The target was the HicB-like antitoxin of toxin-antitoxin system domain-containing protein.

Target sequence: MERTFNIIIEKGESGYYISEVIGLPGCHTQATTIDELINRTKEAILLYLEVNQEALYPTTQFLELQQIKVTA

Starting antibody Fv, numbered sequentially along each chain: VH: EVQLVESGGGLVQPGGSLRLSCAASGFTLRRYRIHWVRQAPGKGLEWVAYINAQIDYIYYADSVKGRFTISADTSKNTAYLQMNSLRAEDTAVYYCARQAYSFTGGRLYEHGFGYWGQGTLVTVSS VL: DIQMTQSPSSLSASVGDRVTITCRASQSIGYELAWYQQKPGKAPKLLIYSASTLQSGVPSRFSGSRSGTDFTLTISSLQPEDFATYYCQQNANSPYTFGQGTKVEIK

Predicted structure:
């Protein structure tokens, strides 16, 4: 069964990119290139689902990611 | 006990073909990145290719691209390196290796090659 | 491709000496550097991964460090069994390139 996950990619320190998987709390990885990050994120998702098989069946639906500005 | 055993090496003429096998035991091969690394006599280590059967990903070194094909048969827990159009510079001991990783609290880190086979010798000579 | 420049190519040292081997990456690899030991006729053995983490079962006289793209393997007190060739390898991105190796000879 094929399932789509949405990820957030951010640039961290020391030349690392960091991924966070929406809907899988705590599922993260890092790499120095985007291509390697995508591969590691797929590996991380599959490992996460082995431990948390209920996450294969989401109860919510992704709509969008928005950036909003606030003056602090 | 984690083990990797290479086989299929031998003497072959330039332009010939060989298929190497990497039989895995003590772990599920599909769950790991499996690499081929070669070492020409008296020379250093040269990375050749890897397969990640879990995510259907393969990468080759430029020196072998188009001539070598890496594959895995997960039902036999075995990886393969099909070597075609062999050249004298392909003469080497060929190792297969398993890449280590850690997965803690949902975080994945990739590491070095923690397990290696004993190697199989490929000699390409007229 | 990421080039790994390892030095020296060889060295001779006495038992008990402190030995230092260096490896420089041609671009940033973060901490994604492994060190291997190889004895004649044997497969490489992983010593250190992630630049400084000691592999299980490896004696504590081995250590690794990083300064930017420069990486160092140190053997604090060389033993007779440490006679071998040492390789660095970047694990940051394919192709996973090795340094050319450093042969350590014991006198």
């Amino acid at each position: 069964m094929e399932r789509t996950f949405n990820i957030i990619i951010e640039k961290g320190e020391s030349g690392y990119y960091i991924s966070e998987v929406i809907g899988l709390p705590g599922c993260h990885t890092q790499a120095t290139t985007i291509d390697e990050l995508i591969n590691r994120t797929k590996e991380a998702i599959l490992l996460y689902l082995e431990v948390n098989q209920e996450a294969l069946y989401p109860t919510t639906q992704f709509l969008e990611l928005q950036q909003i500005k606030v003056t602090a | 006990e984690v083990q990797l055993v290479e086989s299929g090496g031998g003497l072959v003429q330039p332009g010939g073909s060989l298929r190497l096998s990497c039989a895995a035991s003590g772990f599920t091969l599909r769950r790991y990145r499996i690499h081929w690394v070669r070492q020409a006599p008296g020379k250093g280590l040269e990375w050749v290719a890897y397969i990640n059967a879990q995510i259907d990903y393969i990468y080759y070194a430029d020196s072998v691209k188009g001539r070598f094909t890496i594959s895995a048969d997960t039902s036999k827990n075995t990886a393969y390196l099909q070597m075609n159009s062999l050249r004298a510079e392909d003469t080497a001991v060929y190792y297969c290796a398993r890449q280590a990783y850690s997965f803690t609290g949902g975080r994945l880190y990739e590491h070095g090659f923690g397990y290696w086979g004993q190697g199989t010798l490929v000699t390409v000579s007229s | 491709d990421i080039q790994m420049t390892q030095s020296p190519s060889s060295l001779s040292a006495s038992v008990g000496d402190r030995v230092t081997i260096t490896c420089r990456a041609s671009q940033s690899i973060g901490y994604e550097l492994a060190w291997y030991q190889q004895k004649p006729g044997k497969a490489p053995k992983l010593l250190i991964y992630s630049a400084s983490t000691l592999q299980s079962g490896v004696p504590s006289r081995f250590s690794g460090s990083r300064s930017g793209t420069d990486f160092t393997l140190t053997i604090s007190s060389l033993q007779p069994e440490d006679f071998a060739t040492y390789y660095c390898q970047q694990n940051a991105n394919s192709p996973y390139t090795f340094g050319q190796g450093t042969k350590v000879e014991i006198k």

All structures and binding effects described here were predicted by computation, and none was measured.

## Mutant 1: VL G30I

VL Gly30, in CDR-L1, only grazed target Ser14, Tyr16 and Thr32. Replacing it with isoleucine gave a predicted gain, and this mutant became the parent. Ile30 packed against target Gly15, Tyr16 and Thr32, and VL Ala92 also met Thr32. The branched side chain probably covered a surface that glycine had left open.

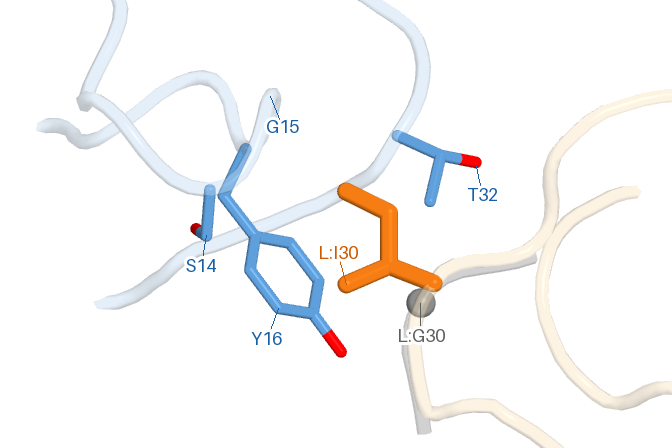
VL G30I beside target Ser14, Gly15, Tyr16 and Thr32, with the old residue gray, the new one orange and the target blue. Throughout, dashed lines are the polar contacts of just the one model drawn; some don't hold up in repeat predictions, and the text doesn't count them.

## Mutant 2: VH G105L

Leucine replaced VH Gly105, a CDR-H3 residue in marginal contact with target Gly26. Predicted affinity was essentially unchanged, and the parent stayed. Leucine likewise only brushed Gly26, so its extra carbons apparently found nothing to pack against.

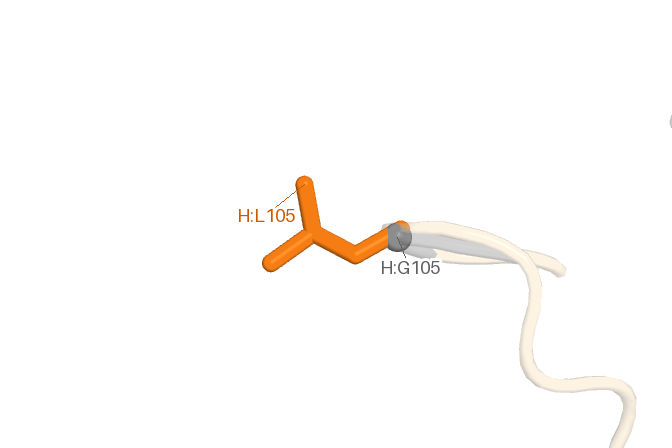
VH G105L, with no target residue near enough to draw.

## Mutant 3: VH R107Y

VH Arg107, which lay against target His28, was changed to tyrosine. Predicted affinity was higher, and the replacement was carried forward. Tyr107 kept that contact, extended across target Thr29 and Gln30, and hydrogen-bonded to Gln30. A broad ring with a polar tip seemed well suited to this polar strand.

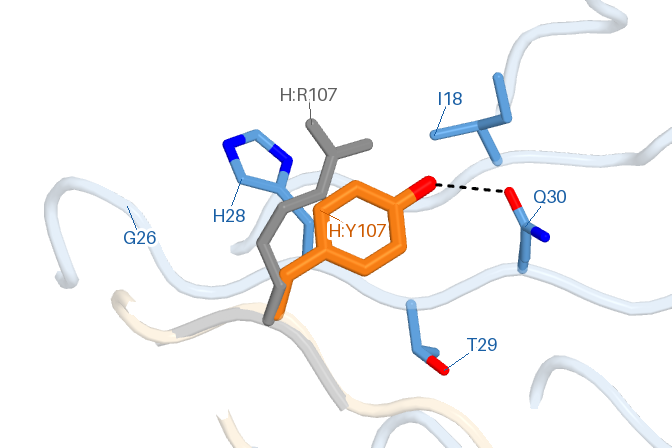
VH R107Y with target Ile18, Gly26, His28, Thr29 and Gln30.

## Mutant 4: VH G105S

VH Gly105, still skimming target Gly26, became serine. There was no clear predicted gain or loss, so glycine remained. Serine made the same faint contact, suggesting that this position lay at the edge of the interface.

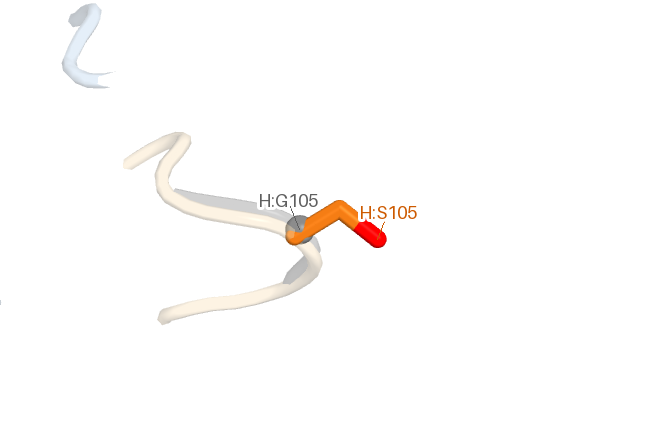
VH G105S, with no target residue within drawing distance.

## Mutant 5: VH I55F and VH G105F

Phenylalanine replaced both VH Ile55, which rested on Asn39, Lys42 and Glu43 of a target helix, and VH Gly105, near target Gly26. The predicted loss was large, and neither replacement was kept.

Phe55 exchanged target Asn39 for Leu46, while Phe105 had no stable contact. VH Leu108 also lost target Glu43, and VL Tyr31 lost target Tyr16. Given the earlier tolerance at 105, a poor fit of the ring at 55 was the likelier cause, though it was not tested alone.

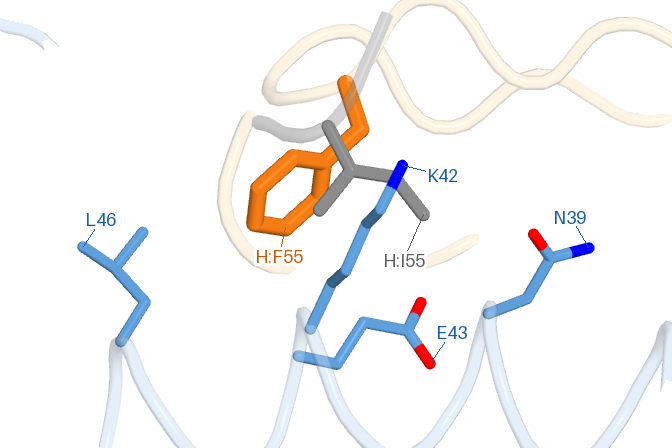
VH I55F with target Asn39, Lys42, Glu43 and Leu46.

## Mutant 6: VL E32W

VL Glu32 formed a salt bridge with target Arg40 and both packed against and hydrogen-bonded to target Tyr16. With tryptophan there, predicted affinity was much lower, and the parent stood. Trp32 touched target Gln30, Ala31, Thr32 and Arg40 but made neither polar interaction. The added packing apparently could not replace a well-placed carboxylate.

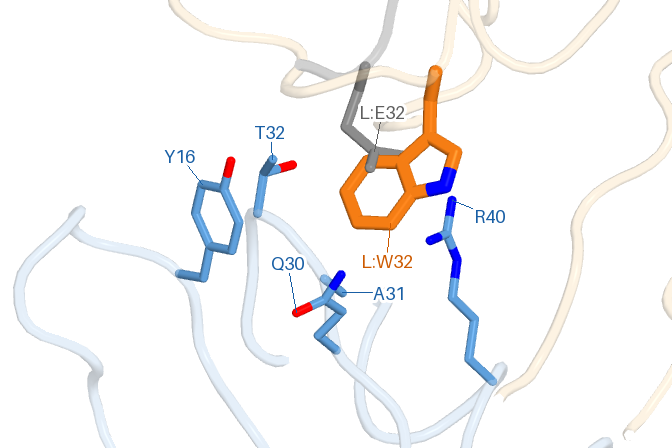
VL E32W with target Tyr16, Gln30, Ala31, Thr32 and Arg40.

## Mutant 7: VL I30T

Threonine replaced VL Ile30, which covered target Gly15, Tyr16 and Thr32. A large predicted loss followed, so isoleucine stayed. Thr30 reached only Tyr16, and neighboring VL Tyr31 lost its hold on that residue. Threonine was probably too short to span the patch.

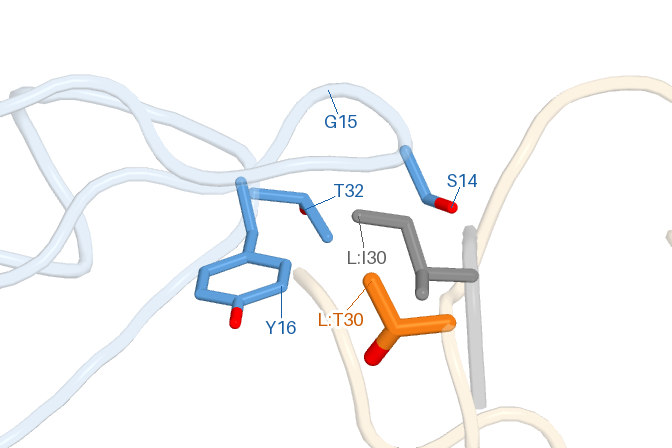
VL I30T with target Ser14, Gly15, Tyr16 and Thr32.

## Mutant 8: VL I30M and VL Y96H

VL Ile30, on the same patch, became methionine, and VL Tyr96, hydrogen-bonded to target Glu36, became histidine. Predicted affinity was far lower, and the pair was dropped.

Met30 kept target Tyr16 and Thr32 but traded Gly15 for Gln30 and Ala31. His96 made no lasting contact. The shifted packing, the missing hydrogen bond or both could have been responsible.

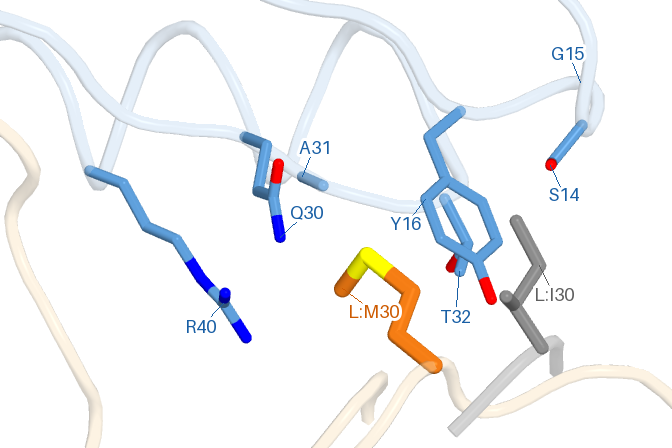
VL I30M with target residues including Gly15, Tyr16, Gln30, Ala31 and Thr32.

## Mutant 9: VH N52F

VH Asn52, a hydrogen-bond partner of target Glu43, was changed to phenylalanine. This brought a large predicted loss and was not retained. Phe52 packed against target Glu43 and Leu46, while VH Ile55 slid from target Asn39 and Glu43 toward Leu46. The ring probably deprived the carboxylate of a donor and crowded CDR-H2.

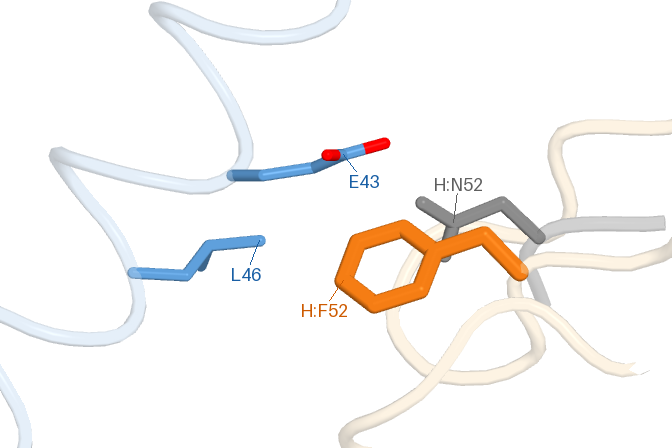
VH N52F with target Glu43 and Leu46.

## Mutant 10: VH I55Q and VL I30A

Glutamine replaced VH Ile55, on target Asn39, Lys42 and Glu43, and alanine replaced VL Ile30, on target Gly15, Tyr16 and Thr32. Predicted affinity was much lower, leaving the parent in place. The complex could not be modelled reliably, so no new contacts could explain the result or separate the two replacements.

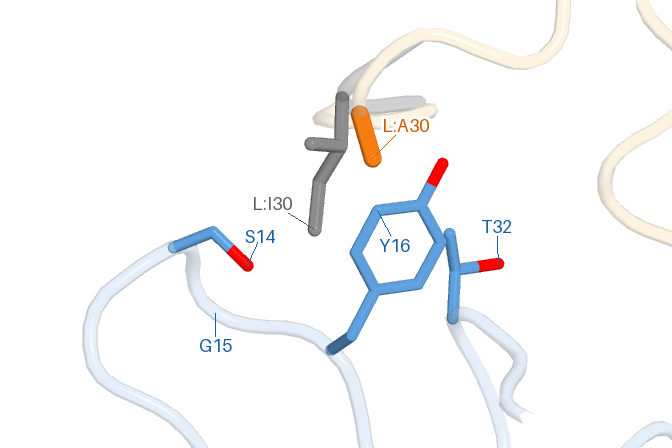
VL I30A laid onto the parent's pose, with target Ser14, Gly15, Tyr16 and Thr32.

## Mutant 11: VH L108R and VL I30Y

VH Leu108 made backbone hydrogen bonds with target His28 and Thr29 and nestled against target Arg40, Glu43 and Ala44. It became arginine, while VL Ile30, on the patch around target Tyr16, became tyrosine. The result was a predicted loss, and both were discarded.

Arg108 gained a salt bridge to target Glu43 and a backbone hydrogen bond to Gln30, but lost its earlier strand bonds and approached the like charge of Arg40. Tyr30 touched only target Ser14 and Tyr16. Either replacement might have outweighed the new bonds.

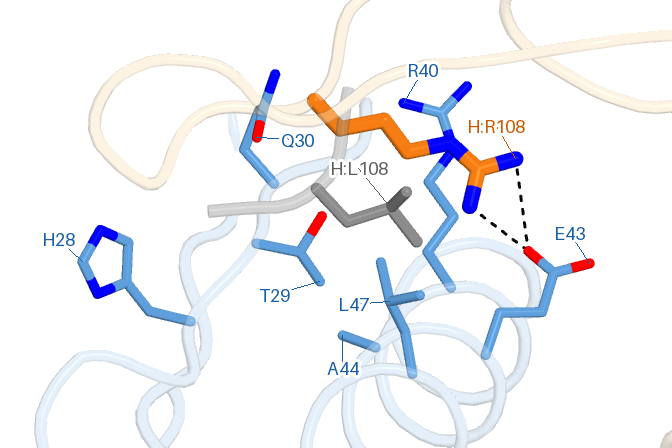
VH L108R with target residues including His28, Thr29, Gln30, Arg40 and Glu43.

## Mutant 12: VH Y107L

Leucine replaced VH Tyr107, which spanned target His28 to Gln30 and hydrogen-bonded to the latter. Predicted affinity was lower, so tyrosine was retained. Like the original arginine, Leu107 packed only against His28, supporting the idea that tyrosine's reach and hydrogen bond mattered more than hydrophobicity alone.

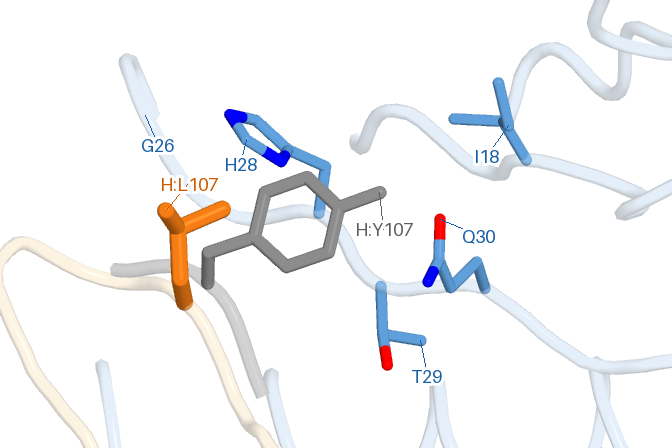
VH Y107L with target Ile18, Gly26, His28, Thr29 and Gln30.

## Mutant 13: VH R33L

VH Arg33 formed salt bridges with target Glu36 and Glu43 while lying near the positive target Arg40. Its replacement by leucine caused a large predicted loss and was rejected. No trustworthy binding arrangement emerged, but removing the partner of two carboxylates was a plausible cause.

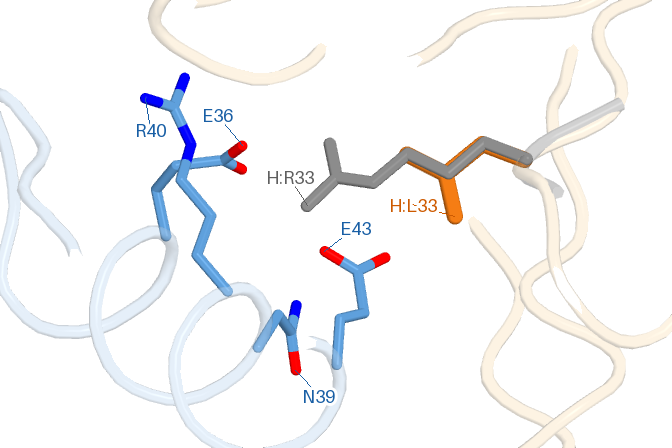
VH R33L laid onto the parent's pose, with target Glu36, Asn39, Arg40 and Glu43.

## Mutant 14: VL I30Q and VL Y96F

VL Ile30, on target Gly15, Tyr16 and Thr32, became glutamine, and VL Tyr96, hydrogen-bonded to target Glu36, became phenylalanine. Predicted affinity stayed about level, and the parent was kept.

Gln30 preserved all three contacts and added a hydrogen bond to the backbone of target Ser14. Phe96 scarcely reached Glu36. Both replacements may have been tolerated, or their effects may have cancelled.

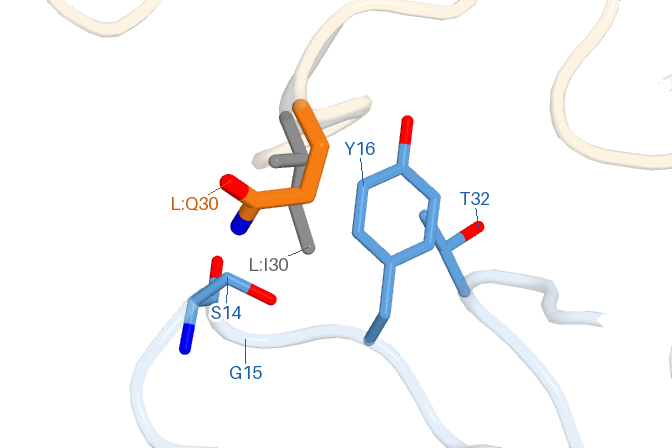
VL I30Q with target Ser14, Gly15, Tyr16 and Thr32.

## Mutant 15: VH Q54R and VH E110Y

Arginine replaced VH Gln54, which leaned on target Leu46. Tyrosine replaced VH Glu110, which touched target Arg40 and lay near target Glu43. Together they gave a predicted gain and were carried forward.

Arg54 kept Leu46 and added a salt bridge to target Glu50. Tyr110 packed against Arg40 and Glu43 and hydrogen-bonded to Glu43. The new charge pair and the relief of repulsion between acids could both have helped, but neither was isolated.

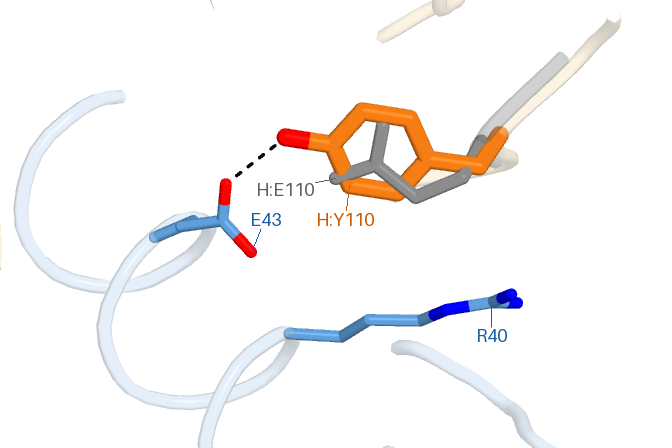
VH E110Y with target Arg40 and Glu43.

## Mutant 16: VH Y57S and VL Y31V

VH Tyr57, resting on target Asn39, became serine. VL Tyr31, which met target Tyr16 through packing and a backbone hydrogen bond, became valine. Predicted affinity hardly moved, and the parent remained.

Both smaller residues only grazed their former partners, and VL Asn93 lost target Thr33. New hydrogen bonds may have compensated: one from VH Tyr59 to target Asn39, and a backbone bond between VL Ala92 and target Arg40.

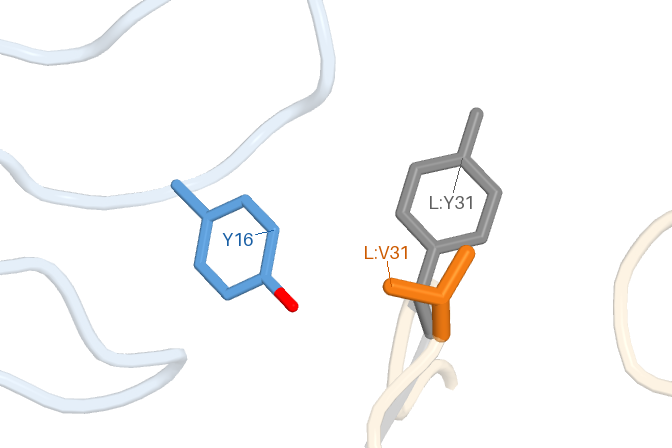
VL Y31V with target Tyr16.

## The final design

The best design carried VL G30I, VH R107Y, VH Q54R and VH E110Y. Its predicted affinity was much higher than that of the starting Fv, and its interface was modelled with confidence.

Final sequence: VH: EVQLVESGGGLVQPGGSLRLSCAASGFTLRRYRIHWVRQAPGKGLEWVAYINARIDYIYYADSVKGRFTISADTSKNTAYLQMNSLRAEDTAVYYCARQAYSFTGGYLYYHGFGYWGQGTLVTVSS VL: DIQMTQSPSSLSASVGDRVTITCRASQSIIYELAWYQQKPGKAPKLLIYSASTLQSGVPSRFSGSRSGTDFTLTISSLQPEDFATYYCQQNANSPYTFGQGTKVEIK

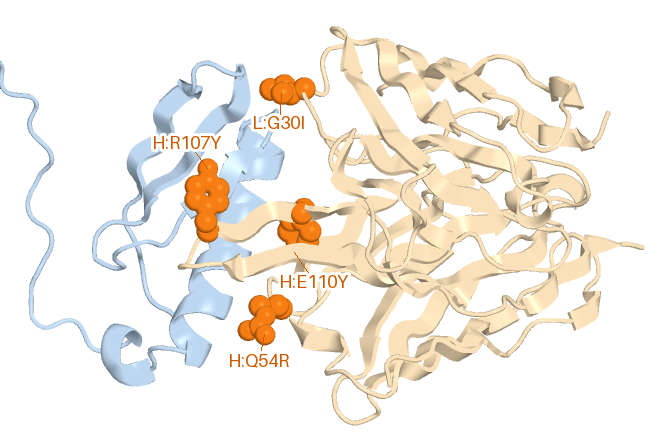
The final complex, with the target pale blue, the binder pale orange and the side chains that differ from the start as orange spheres.

## What the predictions favored

Along the target helix, the predictions favored complementary charges and hydrogen bonds: VH Arg33 for target Glu36 and Glu43, VH Asn52 for Glu43, and VL Glu32 for Arg40. As a pair, they also favored VH Arg54 near target Glu50 and VH Tyr110 beside Glu43. Aliphatic VH Ile55 and Leu108 packed against this helix and appeared worth keeping, although both were changed only in double mutants.

On the target strands, the predictions favored tyrosine at VH 107, reaching from target His28 to Gln30. VL 30 called for a side chain covering target Gly15, Tyr16 and Thr32 together, such as isoleucine or possibly glutamine. VH 105 offered no predicted gain, and VH 57 and VL 31 jointly tolerated smaller residues.

The clearest things to avoid were hydrophobic replacements of the polar residues at VH 33, VH 52 and VL 32, and a side chain at VL 30 too short to span its patch.